Q: The target is the sulfate transporter/antisigma-factor antagonist STAS from Streptomyces.

Target sequence: MLTVHRTRHHNGGAELTAYREAYTGGEWQLYVAGEFDEATTGPLADVLDDACRQRAWRIVIDCSAVTFADVAFLRALLTPHAHDIQVVLASPSTAVRRLLQATGTVNRFPVTRRAWSTPTR

Starting nanobody, numbered sequentially: QLQLVESGGGLVQPGGSLRLSCEASGFTVSSYFMYWYRQAPGKQRELVAFIATSGTTNYADSVKGRFTISRDNAKNTVYLQMNSLRPEDTAIYYCVTDEYSMDGKKVYWGKGTPVTVSS

The two are predicted to dock like this:
Amino acid sequence: MLTVHRTRHHNGGAELTAYREAYTGGEWQLYVAGEFDEATTGPLADVLDDACRQRAWRIVIDCSAVTFADVAFLRALLTPHAHDIQVVLASPSTAVRRLLQATGTVNRFPVTRRAWSTPTR
Amino acid sequence: QLQLVESGGGLVQPGGSLRLSCEASGFTVSSYFMYWYRQAPGKQRELVAFIATSGTTNYADSVKGRFTISRDNAKNTVYLQMNSLRPEDTAIYYCVTDEYSMDGKKVYWGKGTPVTVSS
């Protein structure tokens, strides 16, 4: 199993952790938390660009701990679509759901209540 | 009920060709990512090719240029055209799909169709 683990603490309260599925390398798993706006979304956009470069075909993002999200967050989530990469949202928070509703993009993202099982720590 | 039935496997000489078919029922193949995996004896399963919902295809390096994945939406069927076959292509080939539901990820495997490439 190959796991790419990246924890990012930002002085705007944004946090990111990334995992990569070991068998194929094509499914990426991200956990994001905190507030995402133009100032704090850069690391997320960078990880998503990296997944595109490494030929991911699916990215699952646990958004349960996102407390604020604006159009910068949405723009980052939409970038993989241009590369035919599916973005799945796990347990999106109220903030994320409201953003998708306000922007008319609810149907752009499959939703699941449960991401993958977190490895035991 | 989601089902995937592979066919078209068999014994073939090196340099030969086979076309595998995967007939799906219970869902529409154009709405799902569809994969071909293979497993040689004693080895882990490996991805061979996939076709995305858009029709975009991708291939493992070991088969690129020799194998072609395609689908026929009218027949709800996915194909793997295998040309220039080599002994190392010997494996059981599986048609696979997956989806995320409210309960998490579900993975569906076909029964497999065996391919043997030998002189």

A: Every structure and change in binding described here is a computed prediction, not a measurement.

Q: What happens with D98Q and K105D together, in the binder's CDR3?

A: The pair is expected to hurt badly. In the parent, the best design so far, D98 forms a salt bridge with target R58 and K105 forms one with target E27, though each also lies near a like charge. The edits remove both complementary charges, which may explain the loss. The mutant cannot be placed reliably, so its contacts are unknown, and the starting design stays the parent.

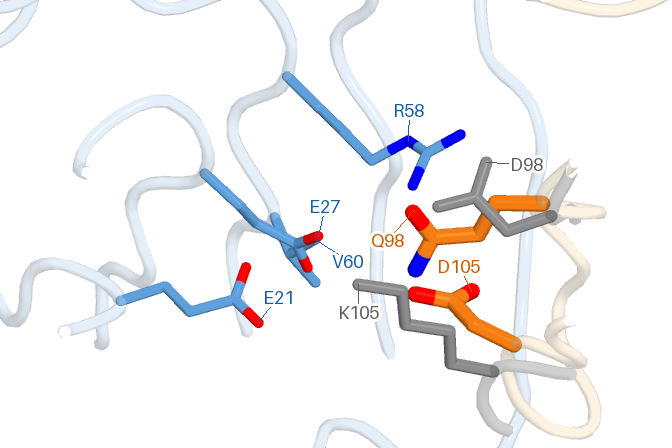
D98Q and K105D laid onto the parent's pose, with old side chains gray, new ones orange and target E21, E27, R58 and V60 blue. In every panel, a dashed line is a polar contact in that particular model; a bond that most other predictions lack is treated as absent in the text.

Q: How about Y100M, in the same loop?

A: The calculation disfavors it. Binder Y100 hydrogen-bonds to target E27 and rests against R58, V60, V88 and T112. Methionine has neither the hydroxyl nor the broad ring, so it probably fills this site less well, though its modelled pose is too uncertain to confirm that.

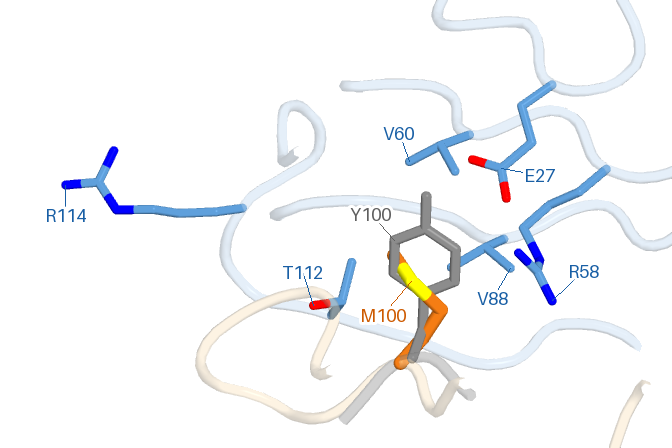
Y100M among target E27, R58, V60, V88, T112 and R114.

Q: And A52L in CDR2, with S101T in CDR3?

A: This mutant is strongly favored and becomes the parent. Binder A52 has no steady contact, whereas the longer leucine reaches the ring of target W57. Serine and threonine at 101 make the same backbone hydrogen bond to target T112. Elsewhere, binder F33 gains packing against target R58, and binder Y100 a hydrogen bond to target W116. The new hydrophobic contact is a plausible cause, but this mutant cannot separate the two edits.

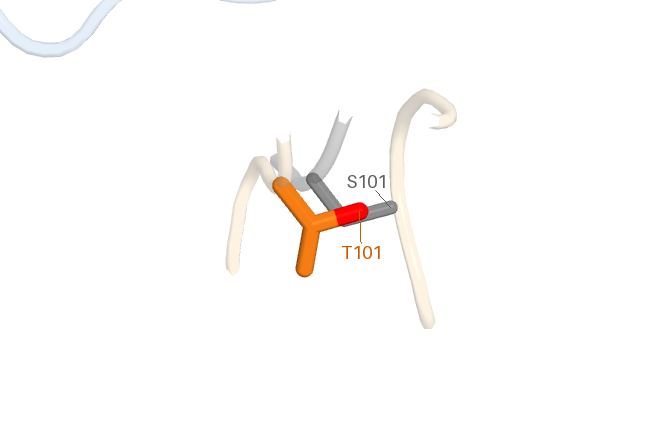
S101T, with no target residue near enough to draw.

Q: What does F50I do in CDR2?

A: It is expected to help, and is carried forward. Both side chains lie against target W57. With isoleucine, binder N58 also meets W57, while binder Y35 loses its packing there and binder Y100 its packing against target E27. The smaller, branched side chain may let CDR2 settle better around the tryptophan.

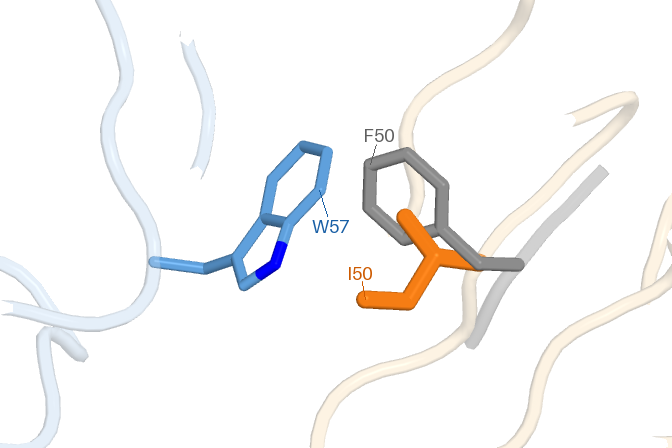
F50I beside target W57.

Q: What about S54G, further along that loop?

A: The calculation favors it, so it joins the parent. Binder S54 rests against target D84, whereas glycine hydrogen-bonds to it through the backbone. Binder T53 and the G55 backbone also gain hydrogen bonds to D84, and L52 now touches it. Glycine allows backbone angles that other residues find costly, which probably lets the turn close around the aspartate.

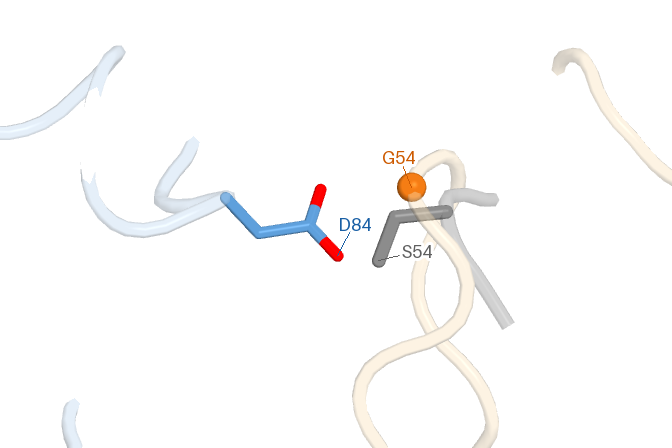
S54G beside target D84.

Q: How does G104L fare in CDR3?

A: It is expected to hurt and is not kept. The backbone hydrogen bond from binder G104 to target T112 gives way to a glancing contact, and binder M102 loses its packing against target V111 and R113. A backbone hydrogen bond appears between binder R45 and target Y23, apparently without compensating. Leucine's bulk may push CDR3 out of position.

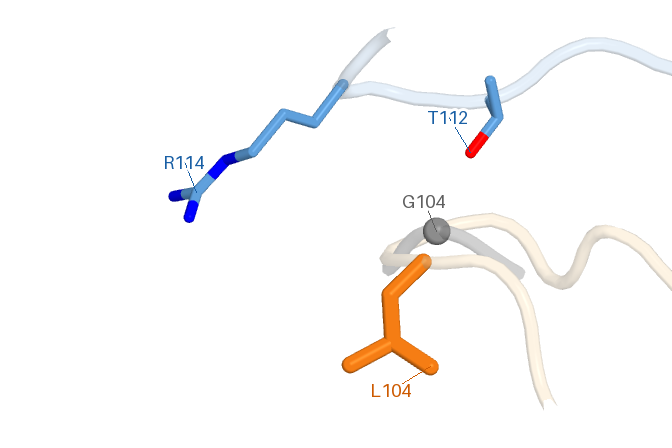
G104L near target T112 and R114.

Q: And T53H, back in CDR2?

A: Little change is expected, and the parent stays. Binder T53 hydrogen-bonds to target D84, while histidine only grazes D84 and Q86. That bond seems dispensable, perhaps because neighboring binder residues also hold the aspartate.

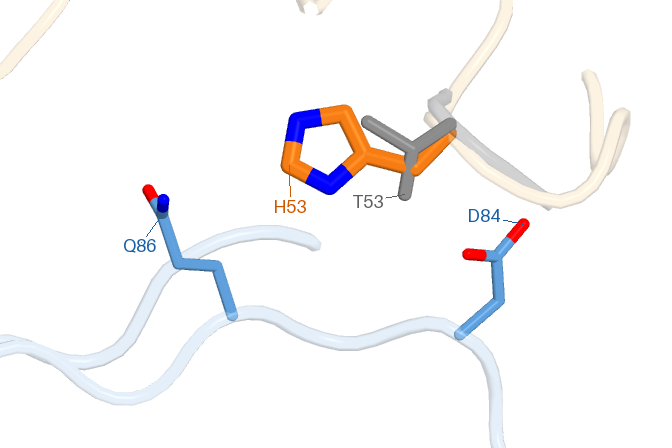
T53H near target D84 and Q86.

Q: What if T101E puts a negative charge in CDR3?

A: The calculation is about indifferent, so threonine is retained. Either residue bonds to target T112 through its backbone, which may be why the side chain matters little. Next door, binder M102 trades packing against target V111 for packing and a backbone hydrogen bond with T112.

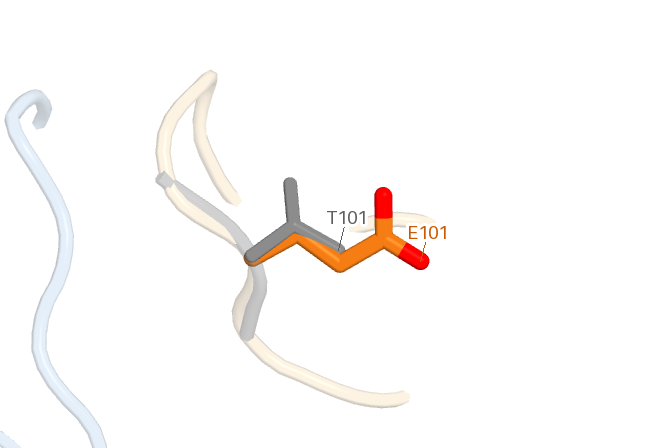
T101E, with no target residue within drawing distance.

Q: And a negative charge in CDR1, with F33E?

A: That is strongly disfavored. Binder F33 lies against target W57, R58 and Q86, and glutamate replaces all that with a salt bridge to R58. Binder T53 also loses its hydrogen bond to target D84, while binder Y100 gains one to target E27. The salt bridge probably cannot repay the cost of placing a charge where a nonpolar ring sat.

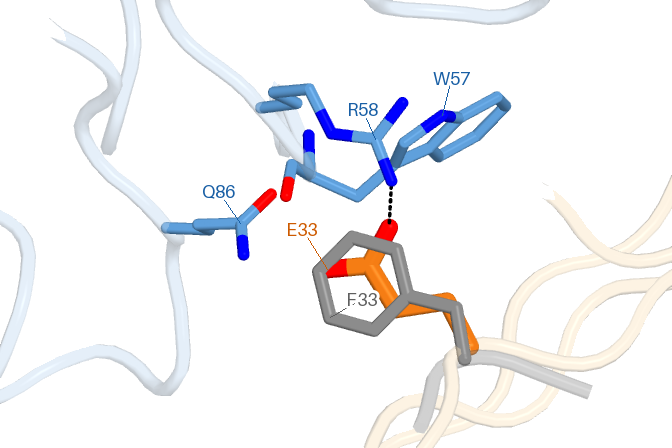
F33E among target W57, R58 and Q86.

Q: What comes of combining G54D with T101R?

A: Together they are expected to hurt greatly. Binder D54 presses against target D84, acid against acid, where glycine made a backbone hydrogen bond. The pose shifts, and D84 loses its packing with binder L52 and its hydrogen bonds with T53 and G55. Binder R101 keeps the backbone bond to target T112. This points toward G54D as the cause, although neither edit is tested alone.

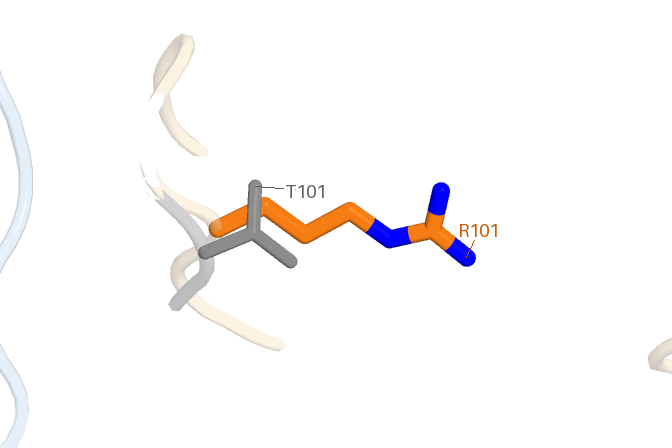
T101R, with no target residue close enough to show.

Q: How about F33I with M102Y?

A: The pair is neither favored nor disfavored, and is not adopted. Binder I33 only brushes target W57, R58 and Q86, where phenylalanine packed. Binder Y102 keeps methionine's packing and backbone-to-backbone bond with target R113, loses the V111 contact and adds a backbone bond to T112. Elsewhere, binder R45 gains a backbone bond with target Y23, binder Y100 engages target E27, and binder N58 leaves target W57. Gains and losses may roughly cancel.

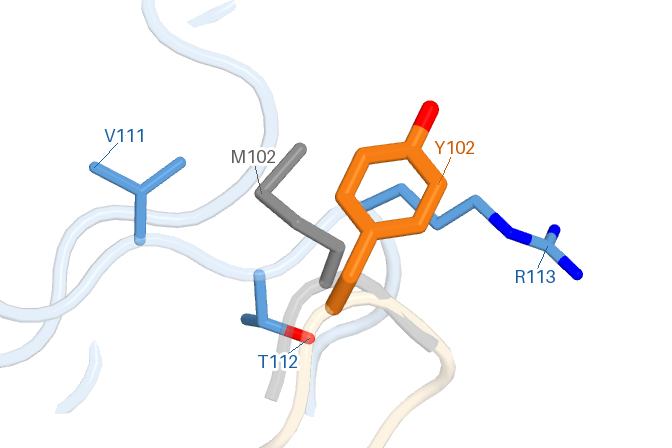
M102Y beside target V111, T112 and R113.

Q: What is the prediction for Y100R?

A: The calculation disfavors it heavily. The parent's tyrosine packs against target R58, V60, V88 and T112. Arginine still touches V88 and reaches W116, but brings a positive charge close to target R58. Repulsion probably adds to the cost of losing the ring, which would fit the milder penalty for neutral methionine.

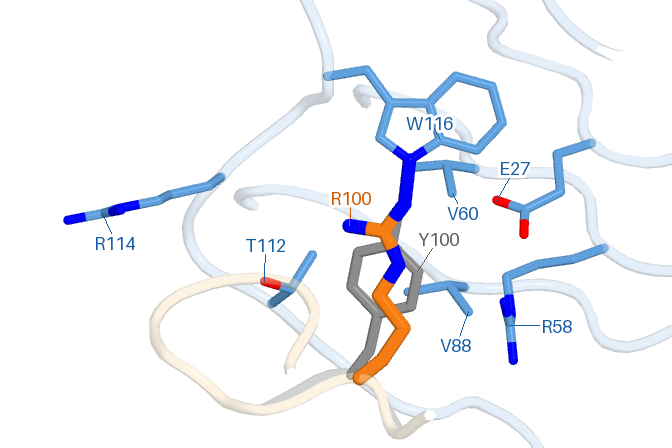
Y100R among target E27, R58, V60, V88, T112, R114 and W116.

Q: What if L52A restores the starting alanine?

A: This is expected to hurt, so leucine stays. Binder L52 spans target W57 and D84, while alanine makes only faint contact with D84. Binder Y100 gains packing and a hydrogen bond with target E27, apparently too little to compensate. Since T101 is unchanged, this mutant shows that leucine contributes in its own right.

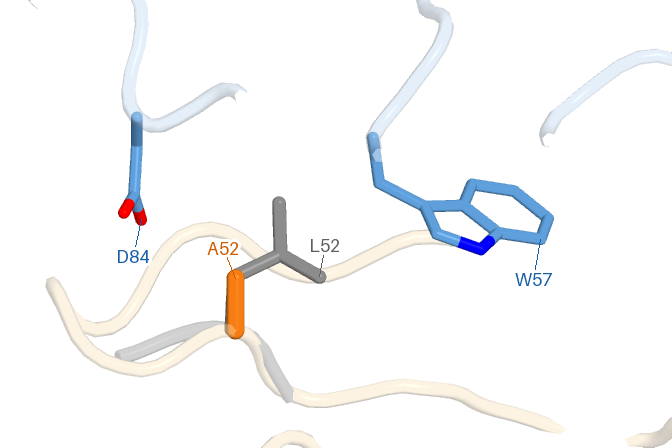
L52A near target W57 and D84.

Q: And Y35N in CDR1, with N58W in CDR2?

A: The combination is disfavored. Binder Y35 lightly touches target E27, W57 and R58, whereas asparagine there has no lasting contact. Tryptophan at binder position 58 keeps the contact with target W57 and adds T24. The contacts do not clearly explain the loss, and either edit could be responsible.

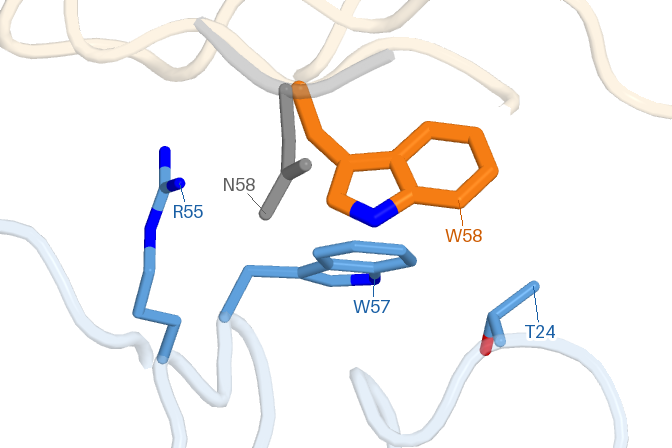
N58W near target T24, R55 and W57.

Q: What does T56Y do in CDR2?

A: It is expected to hurt severely. Binder T56 packs against target D84 and hydrogen-bonds to it through both backbone and side chain. Tyrosine bonds to target R55 instead, while binder G55 loses its bond to D84 and binder N58 its contact with target W57. Threonine holds its hydroxyl close to the backbone, which seems to suit this turn far better than a hydroxyl beyond a ring.

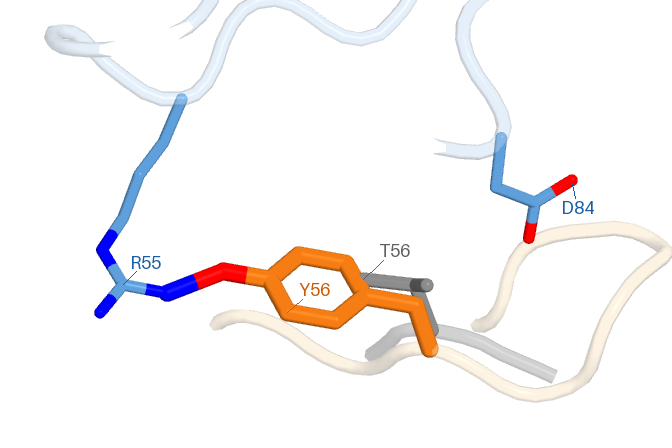
T56Y with target R55 and D84.

Q: How does D98W compare with the parent?

A: It is strongly disfavored by the calculation. Tryptophan cannot replace the salt bridge from binder D98 to target R58, and it adds bulk among charged residues. No dependable pose emerges, so that explanation is an inference, though it agrees with the earlier mutant containing D98Q.

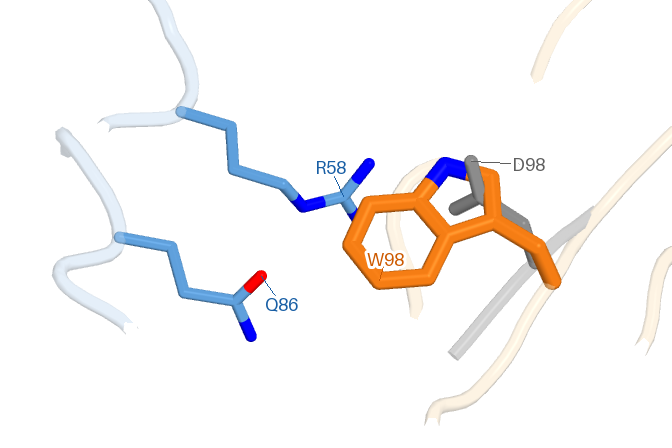
D98W laid onto the parent's pose, near target R58 and Q86.

Q: What about Y35P?

A: Proline is expected to hurt a great deal. The tyrosine's light contacts with target E27, W57 and R58 vanish. Binder F33, T57 and N58 also lose contacts with target Q86, R55 and W57 respectively, although binder Y100 engages target E27. Proline lacks a backbone NH and fits strands poorly, so it may distort the scaffold supporting the loops.

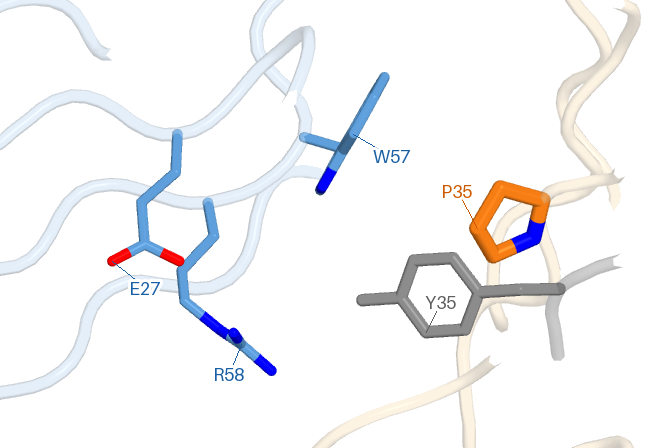
Y35P near target E27, W57 and R58.

Q: And F33I by itself?

A: It is expected to make little difference, and the parent is unchanged. Packing against target W57, R58 and Q86 again fades to light contact, and binder N58 leaves W57, while binder R45 and Y100 gain bonds to target Y23 and E27 respectively. Set beside F33E, this suggests that nonpolar character matters more here than a ring. It also implies that M102Y was close to neutral in the earlier pair.

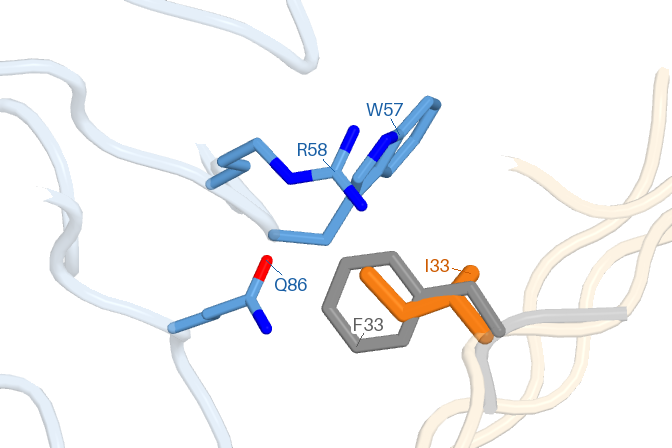
F33I among target W57, R58 and Q86.

Q: Which design is best overall?

A: The one carrying F50I, A52L, S54G and S101T. The calculation strongly favors it over the start and predicts its interface with confidence.

Its sequence is: QLQLVESGGGLVQPGGSLRLSCEASGFTVSSYFMYWYRQAPGKQRELVAIILTGGTTNYADSVKGRFTISRDNAKNTVYLQMNSLRPEDTAIYYCVTDEYTMDGKKVYWGKGTPVTVSS

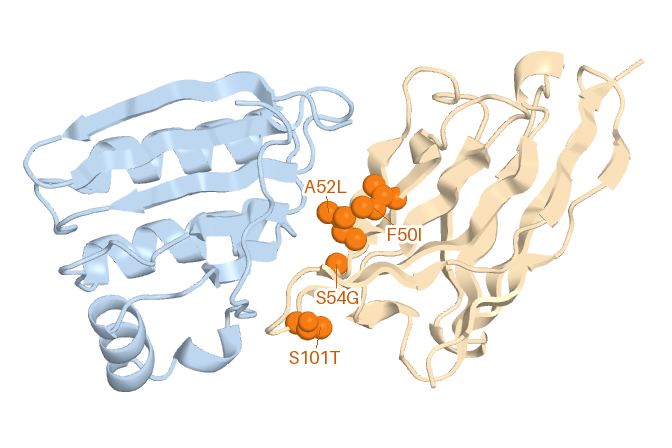
The whole final complex, with the target pale blue, the binder pale orange and side chains that differ from the start as orange spheres.

Q: So what does this target want from a binder?

A: Around target W57, the predictions favor nonpolar binder side chains: isoleucine at 50, leucine at 52, and phenylalanine or isoleucine at 33. At target D84, they favor a compact, hydrogen-bonding CDR2 turn with glycine at 54 and threonine at 56.

In CDR3, they favor tyrosine at 100 against target R58, V60, V88 and T112, with binder D98 and K105 paired to target R58 and E27. Binder positions 101, 102 and 104 hold target T112 and R113 through backbone bonds. The first two tolerate some variety, as does 53, while glycine is preferred to leucine at 104.

The predictions argue against an acid at binder position 33, proline at 35, bulky rings at 56 or 98, arginine at 100, and probably an acid facing target D84. A new salt bridge or hydrogen bond is not expected to help when it costs the close fit around it.